Mutations in a 93-residue minibinder against a DUF4440 domain-containing protein

The target is a DUF4440 domain-containing protein from Teredinibacter turnerae.

Target sequence: MQEVIELEKRLLEPAIRRSRPLHESLLHPEFVEIGYSGTEYTREDVIVSLVSCSGIEDKFFTRDFSLGPVTESLCLLTYKSASVQELGEMHRFAIRSSIWKFEGGRWQLRFHQATPVVEGFSTIT

Starting minibinder sequence: SRENRRFRLRIVDLETGRIAFVELSLREVRVLLRLVRRYEEHVARYGEESPPPQDGLGINPRIIVAIMESIVEALAESEDPDADPEVEVLISR

Here is the predicted structure of the unmutated complex.
Amino acid sequence: MQEVIELEKRLLEPAIRRSRPLHESLLHPEFVEIGYSGTEYTREDVIVSLVSCSGIEDKFFTRDFSLGPVTESLCLLTYKSASVQELGEMHRFAIRSSIWKFEGGRWQLRFHQATPVVEGFSTIT
Amino acid sequence: SRENRRFRLRIVDLETGRIAFVELSLREVRVLLRLVRRYEEHVARYGEESPPPQDGLGINPRIIVAIMESIVEALAESEDPDADPEVEVLISR
Repeated sequence: MQEVIELEKRLLEPAIRRSRPLHESLLHPEFVEIGYSGTEYTREDVIVSLVSCSGIEDKFFTRDFSLGPVTESLCLLTYKSASVQELGEMHRFAIRSSIWKFEGGRWQLRFHQATPVVEGFSTIT
Repeated sequence: SRENRRFRLRIVDLETGRIAFVELSLREVRVLLRLVRRYEEHVARYGEESPPPQDGLGINPRIIVAIMESIVEALAESEDPDADPEVEVLISR
């Protein structure tokens, strides 16, 4: 179950952009996402966008991961994030939540959303 | 067939000089078009860039718009319907 934190981080890394089979294995067939804007995205939307934009997007900074088991095969992951610009400046602060489901011998992302945070987070900790 | 047509993108990040090569099927281009339309609807509903342009896990509407604008321009300049389009996309951050 703890491995879902690393799997989440892999989805945020630009280097994964050319690994379409890996994205397809990590995203559950029924995956849906609510973006920072409140827009709903399908699995296909996310996969095509990851392939198209990965490696040229801003990097993510993440911290304060909290993993809550719901069942043996279902967990809720929450964490804080920001987009990191070229010079290290952070913006687009959010609290994110994900639901990961263990099915067919692997963990897959079933749901993801971002909740915008108007104020930033403390950066000193 | 036309469904097997491929769009070969050379994406240049003007801020870093980085170059990425991406190949998209026509189906995938239609997905990007749908995403552009949603972004335009969001802007129309909420005004300018509120919320910021980057969205979701890998959704960046600003980059997707740049890709789609470049594809449309390349198609408008090409008179060969049998060629797989070669598209240069310039991204400014």

Every structure and outcome below was computed, not measured: each effect comes from comparing how a structure prediction model scored the interface before and after the change.

The first round took the starting design as the reference and made two mutations, L57S in a binder loop and R93K near the C-terminus. The model suggested that the pair left affinity for the target lower than before, so the reference stayed as it was. L57 had packed against the target's L12, E33 and H112, with its backbone hydrogen-bonded to E33. S57 kept polar contacts, to R17 and E33, but lost the packing. K93 kept the salt bridge to the target's D58 and a hydrogen bond to the backbone of I56, but lost its contacts with E57. The small, polar serine probably suited the greasy part of this site poorly, though the two changes were not separated.

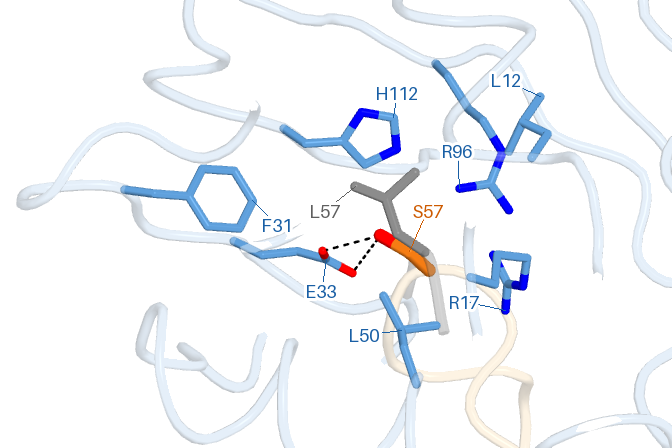
L57S in close-up, with the old side chain in gray, the new one in orange and the target's residues, including L12, R17, E33 and H112, in blue. The close-ups each come from a single predicted structure, whose polar contacts are dashed; the discussion ignores those that don't recur across predictions.

The second round combined L32F, in helix 1, with I63V, in helix 2. Probably, the two together left the binder holding the target less tightly, and neither was kept. F32 still packed on the target's V48, as L32 had. V63 still reached I56 but no longer touched C53, which I63 had also covered. Valine is one carbon shorter than isoleucine, so lost packing at C53 may have contributed, but the larger ring at position 32 could have mattered too.

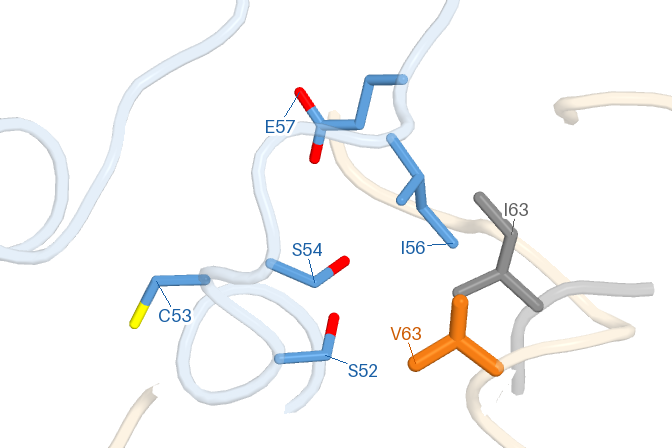
I63V in close-up, beside the target's C53 and I56.

The third round tested R27P in helix 1. Predicted affinity, with the reference as the comparison, was maintained, and the reference was left unchanged. R27 had formed a salt bridge with the target's E44, while P27, which has no charge, made no steady contact with the target at all. The inference is that this salt bridge added little to the predicted binding.

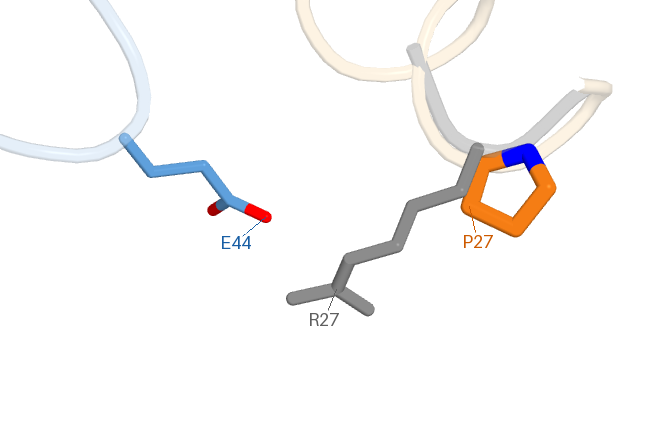
R27P in close-up, beside the target's E44.

The fourth round returned to the loop with L57M. For this mutant, target binding was predicted to be preserved, with no clear change either way, so L57 stayed in the reference. M57 packed on the target's L11, L12, L109 and H112, and its backbone kept the hydrogen bond to E33. One flexible, greasy side chain had replaced another of similar size, which probably explains the small effect.

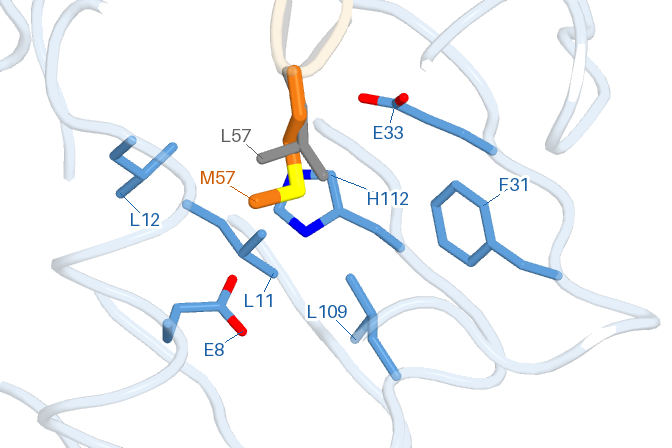
L57M in close-up, among the target's L11, L12, E33, L109 and H112.

The fifth round tested R38K in helix 1. The model suggested that it left affinity for the target higher than before, and K38 was carried into the reference. R38 had made a salt bridge with the target's D45 and a hydrogen bond to the backbone of E40. K38 kept both and also packed on T39 and Y41. Lysine carries the same positive charge as arginine, so the gain may have come from the added packing.

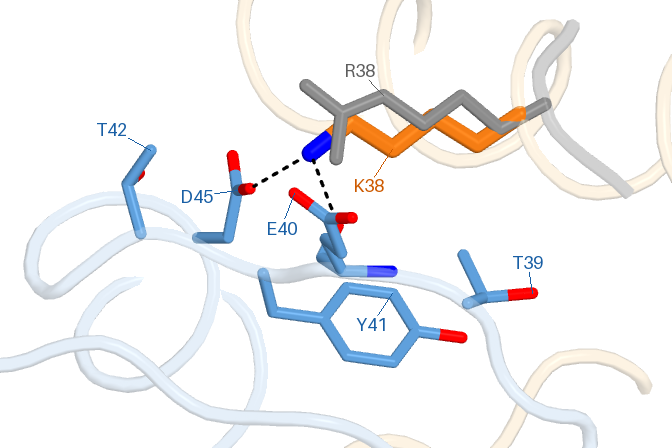
R38K in close-up, near the target's T39, E40, Y41 and D45.

The sixth round paired H42Y, at the end of helix 1, with L57P in the loop. Probably, the pair left the binder holding the target more tightly, and both mutations joined the reference. Y42 packed on the target's S37, just as H42 had. P57 kept L12 and gained F60, but gave up E33, H112 and the backbone hydrogen bond. Elsewhere, the binder's Y39 now packed on Y41, Q54 hydrogen-bonded to S83 and I64 packed on S49, while K38 lost Y41 and I59 lost V46. These mixed changes do not show which mutation mattered more.

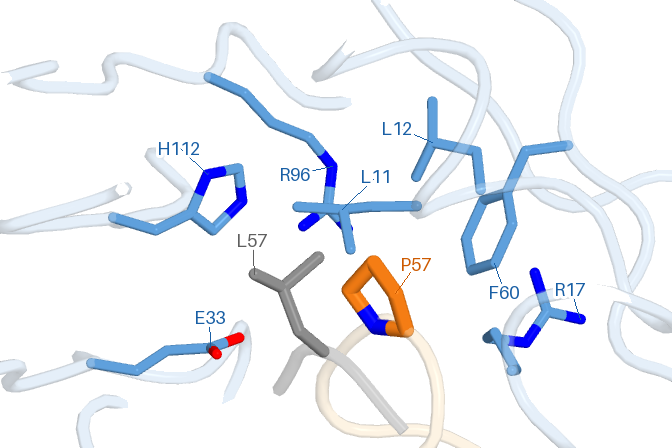
L57P in close-up, near the target's L12, E33, F60 and H112.

The seventh round combined Q54N, in the loop, with I63R, in helix 2. Affinity for the target, against the reference, was predicted to decrease sharply, and the reference did not change. Q54 had packed on the target's D58 and hydrogen-bonded to S83, with its backbone bonded to R92; I63 had packed on C53 and I56. The model could not place the double mutant reliably, so no new contacts can be read. A charged arginine in a greasy contact is a likely problem, but this round alone could not separate it from Q54N.

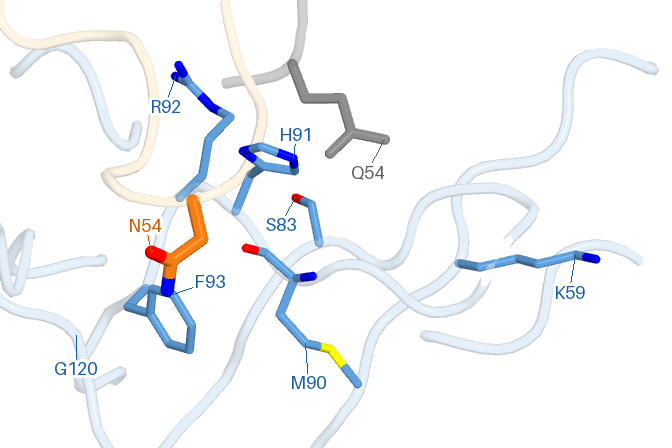
Q54N in close-up, with the mutant laid onto the earlier pose near the target's S83 and R92.

The eighth round placed I63R alongside E15R, a loop mutation. For this mutant, target binding was predicted to be strongly diminished, and neither change was kept. E15 had made no steady contact with the target, whereas I63 had packed on C53 and I56. Again the model gave no dependable placement. With I63R common to this round and the last, the likeliest culprit is the charge it put against those two residues, although neither round tested it alone.

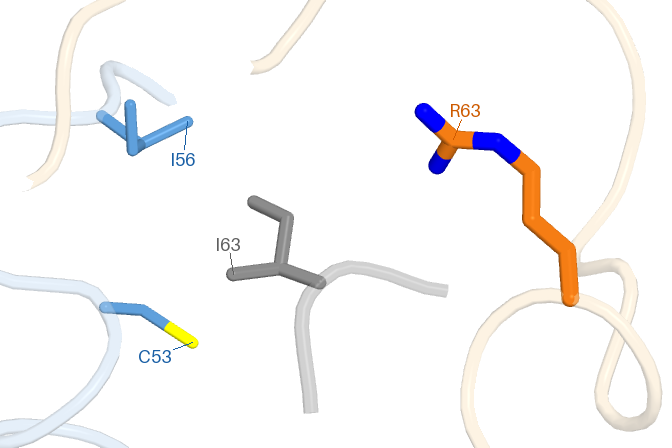
I63R in close-up, with the mutant laid onto the earlier pose beside the target's C53 and I56.

The ninth round joined Y39T, in helix 1, to D55L, in the loop. The model suggested that affinity for the target was far lower than before, so the reference stood. Y39 had packed on and hydrogen-bonded to the target's Y41; T39 made no steady contact. D55 had hydrogen-bonded to the side chains of S37 and Y41 and to the backbones of Y36 and S37. L55 instead packed on F31, V46, L109 and H112, and the whole binder shifted. Leucine's side chain cannot form hydrogen bonds, which probably cost the loop its hold here, though Y39T may share the blame.

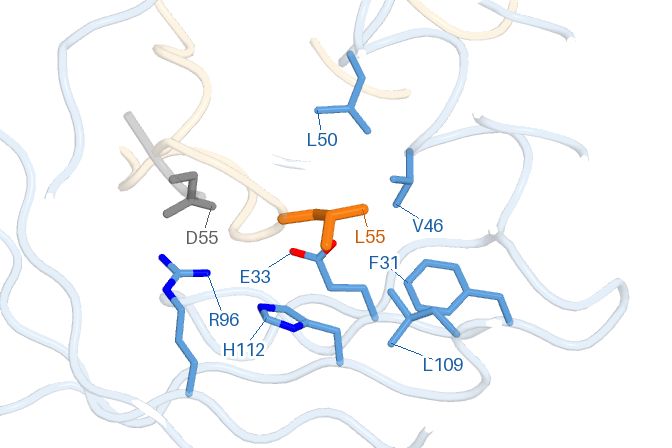
D55L in close-up, with the old binder laid onto the new pose near the target's F31, V46, L109 and H112.

The tenth round tested P57M on its own. Probably, it left the binder holding the target less tightly, so P57 stayed. M57 packed on the target's L11, L12, E33, L109 and H112, and its backbone regained the hydrogen bond to E33, whereas P57 had touched only L12 and F60. Nearby, D55 lost its backbone-to-backbone bond with Y36, and G58 lost its backbone bond to S49. The larger local contact set does not explain the weaker prediction, but the comparison does favor proline over methionine in this version of the binder.

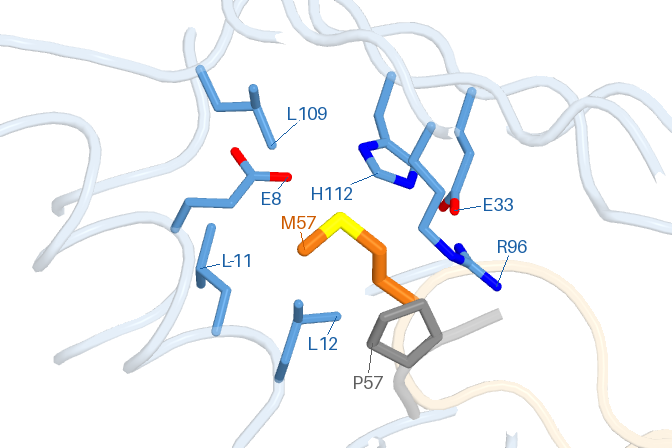
P57M in close-up, among the target's L11, L12, E33, L109 and H112.

The eleventh round combined A20F, in strand 2, with I64F, in helix 2. Affinity for the target, against the reference, was predicted to decrease greatly, and both mutations were dropped. A20 had only grazed the target's S54 and G55, and F20 packed on them more fully; F64 still packed on S49, as I64 had. Meanwhile Y39 lost its packing on Y41, and Q54 lost its hydrogen bond to S83. Two bulky rings may have crowded the interface, but the contacts do not settle which one did the harm.

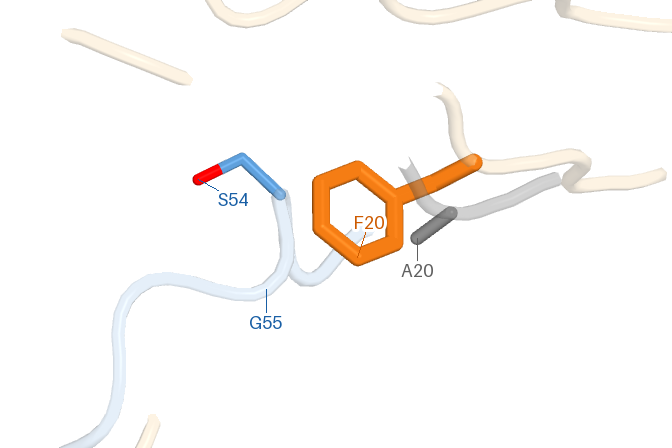
A20F in close-up, beside the target's S54 and G55.

The twelfth round made two neighboring loop mutations, I59L and N60W. For this mutant, target binding was predicted to be enhanced, and both changes entered the reference. L59 packed on the target's Y41, as I59 had. N60 had hydrogen-bonded to D58, while W60 packed on C53, I56 and D58. The backbone bond from Q54 to R92 was lost. Tryptophan's broad, greasy ring probably suited C53 and I56, but this round did not isolate it from I59L.

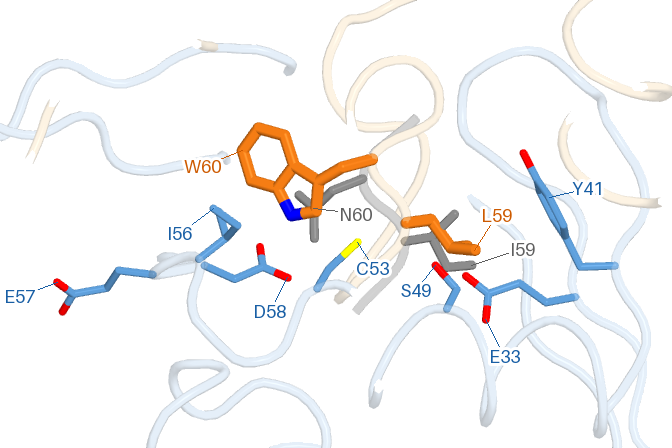
I59L and N60W in close-up, near the target's Y41, C53, I56 and D58.

The thirteenth round combined Q54S and P57W, both in the loop. The model suggested that affinity for the target was lower than before, and the reference was retained. Q54 had hydrogen-bonded to the target's D58, whereas the shorter S54 made only marginal contact with Y36, D58 and R92. W57 packed on L11, L12, E33 and H112, with a backbone hydrogen bond to E33, while P57 had packed on L12 and F60. Losing glutamine's reach may have hurt, but the swap at 57 came with it and the effects cannot be divided.

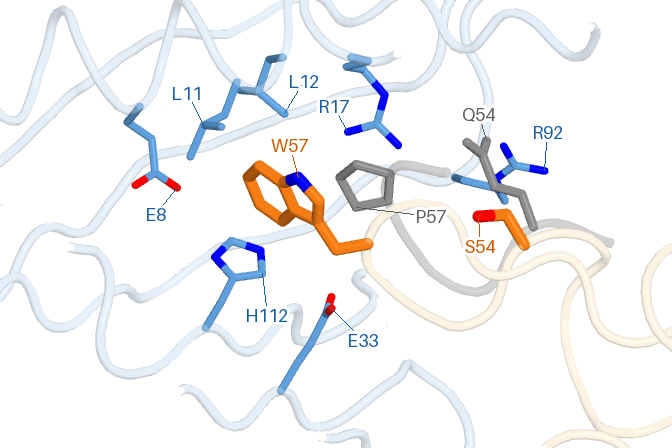
P57W and Q54S in close-up, near the target's L11, L12, E33, R92 and H112.

The fourteenth round changed two positions in helix 2, with I63M and I67R. Probably, the pair left the binder holding the target far less tightly, and neither was adopted. I63 had packed on the target's C53 and I56, and I67 on S52. The model found no trustworthy placement for the mutant, so its contacts cannot be read. Arginine's charge at a packed position is a plausible cause, though I63M was not tested separately.

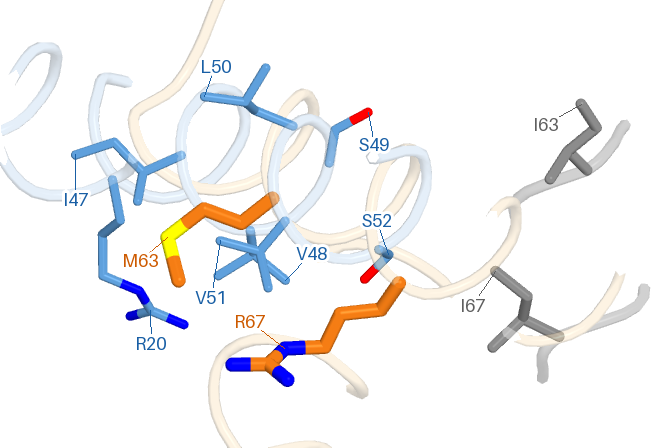
I63M and I67R in close-up, with the mutant laid onto the earlier pose near the target's V48, S49, V51 and S52.

The fifteenth round tested L24P in strand 2. Affinity for the target, against the reference, was predicted to decrease, and L24 was kept. L24 had made only slight contact with the target's V51 and S52, and P24 made no steady contact, while nearby V22 gained packing on S52. So small a change in contacts does not fully account for the result.

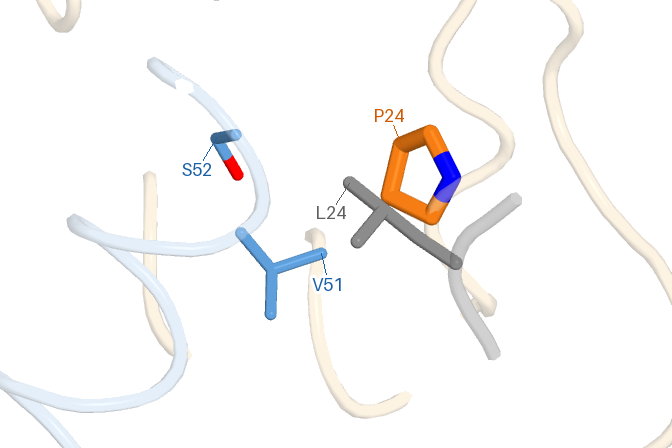
L24P in close-up, beside the target's V51 and S52.

The sixteenth round tested L59I, restoring the earlier residue while leaving W60 in place. For this mutant, target binding was predicted to be preserved, with no clear difference, and the reference kept L59. Both side chains packed on the target's Y41; elsewhere P57 gained R96 and I64 lost S49. Leucine and isoleucine are equally greasy and equal in size, which fits the result. It also suggests that N60W, rather than I59L, carried most of the gain when the two arrived together.

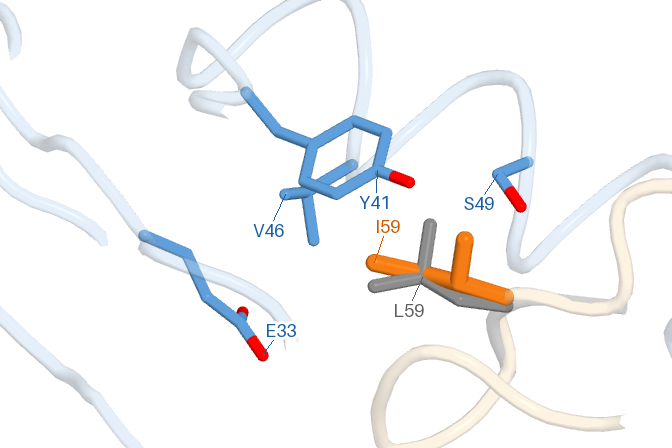
L59I in close-up, near the target's Y41, V46 and S49.

The seventeenth round tested I91V in strand 3. The model suggested that it left affinity for the target about where it was, so I91 remained. I91 had packed on the target's I56, while the slightly smaller V91 only brushed against it. W60 gained a hydrogen bond to D58. The trimmed contact at I56 seems to have mattered little.

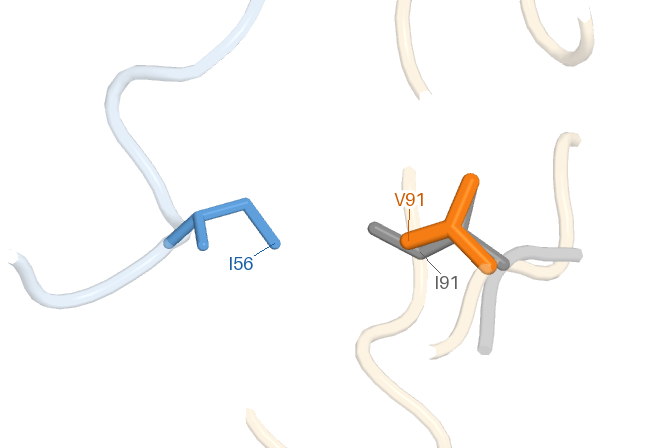
I91V in close-up, beside the target's I56.

The eighteenth round combined Y42G, at the end of helix 1, with G56Y, in the loop. Probably, the two together left the binder holding the target much less tightly, and the reference was unchanged. Y42 had packed on the target's S37, and G42 made no steady contact. G56 had lightly touched E33, D58 and F60; Y56 packed on L11, E33, L50, L109 and H112. The binder shifted, and Q54 lost its hydrogen bond to D58. Forcing a large ring into a spot that held glycine may have displaced the loop, but losing Y42 could also have contributed.

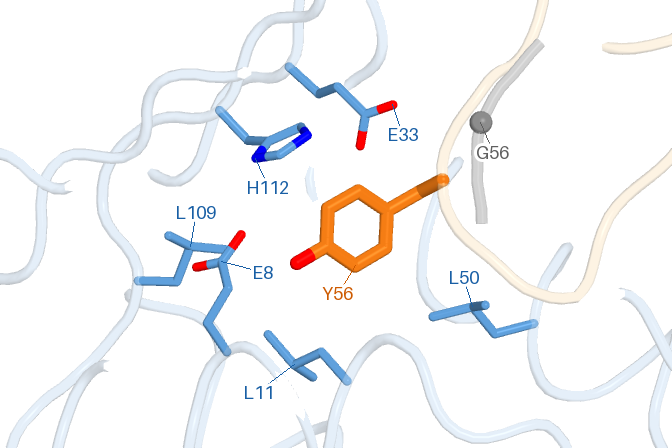
G56Y in close-up, among the target's L11, E33, L50, L109 and H112.

The best design overall was therefore the reference formed in the twelfth round, carrying R38K, H42Y, L57P, I59L and N60W. Its predicted binding was far better than that of the starting design.

Final minibinder sequence: SRENRRFRLRIVDLETGRIAFVELSLREVRVLLRLVRKYEEYVARYGEESPPPQDGPGLWPRIIVAIMESIVEALAESEDPDADPEVEVLISR

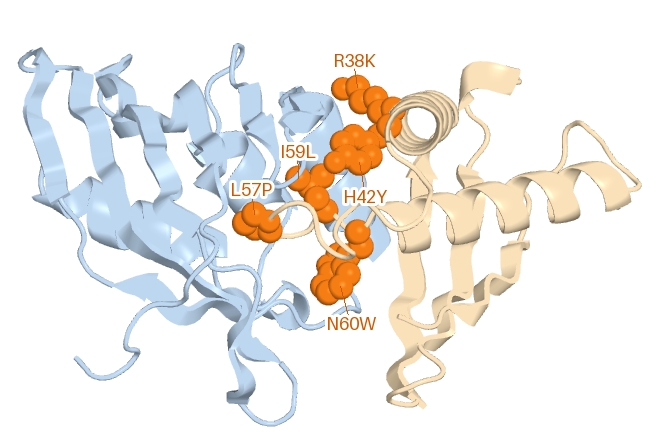
The whole final complex, with the target in pale blue, the binder in pale orange and the side chains that differ from the start shown as orange spheres.

Taken together, the predictions favor a binder that meets this target with a greasy helix 2, a positively charged helix 1 and a polar, closely fitted loop between them. In helix 2, I63 faces the target's C53 and I56, and I67 faces S52. These positions appear to want uncharged, greasy side chains: every combination that put arginine at either one was predicted to be far worse. At position 64, isoleucine is the safer choice, since phenylalanine did badly in company with A20F.

On helix 1, position 38 favors lysine, which can pair with the target's D45 while packing on T39. The R27 salt bridge to E44 looks dispensable. Tyrosine at 42 belongs to the best design, but its own contribution was never isolated.

In the loop, D55 is worth keeping for its hydrogen bonds around Y36, S37 and Y41, and Q54 for its bond to D58, though both were changed only alongside other residues. Position 57 favors proline over methionine in the improved design, even though methionine made more contacts. Position 59 accepts leucine or isoleucine against Y41, and position 60 favors tryptophan over C53 and I56. Glycine at 56 is best left alone until a larger residue is tested by itself.

The predictions also advise against proline at 24, while valine at 91 seems tolerable. The broader lesson is that more contacts did not reliably mean better predicted binding: M57, W57 and Y56 all touched more of the target, yet each appeared in a design that ranked below its reference.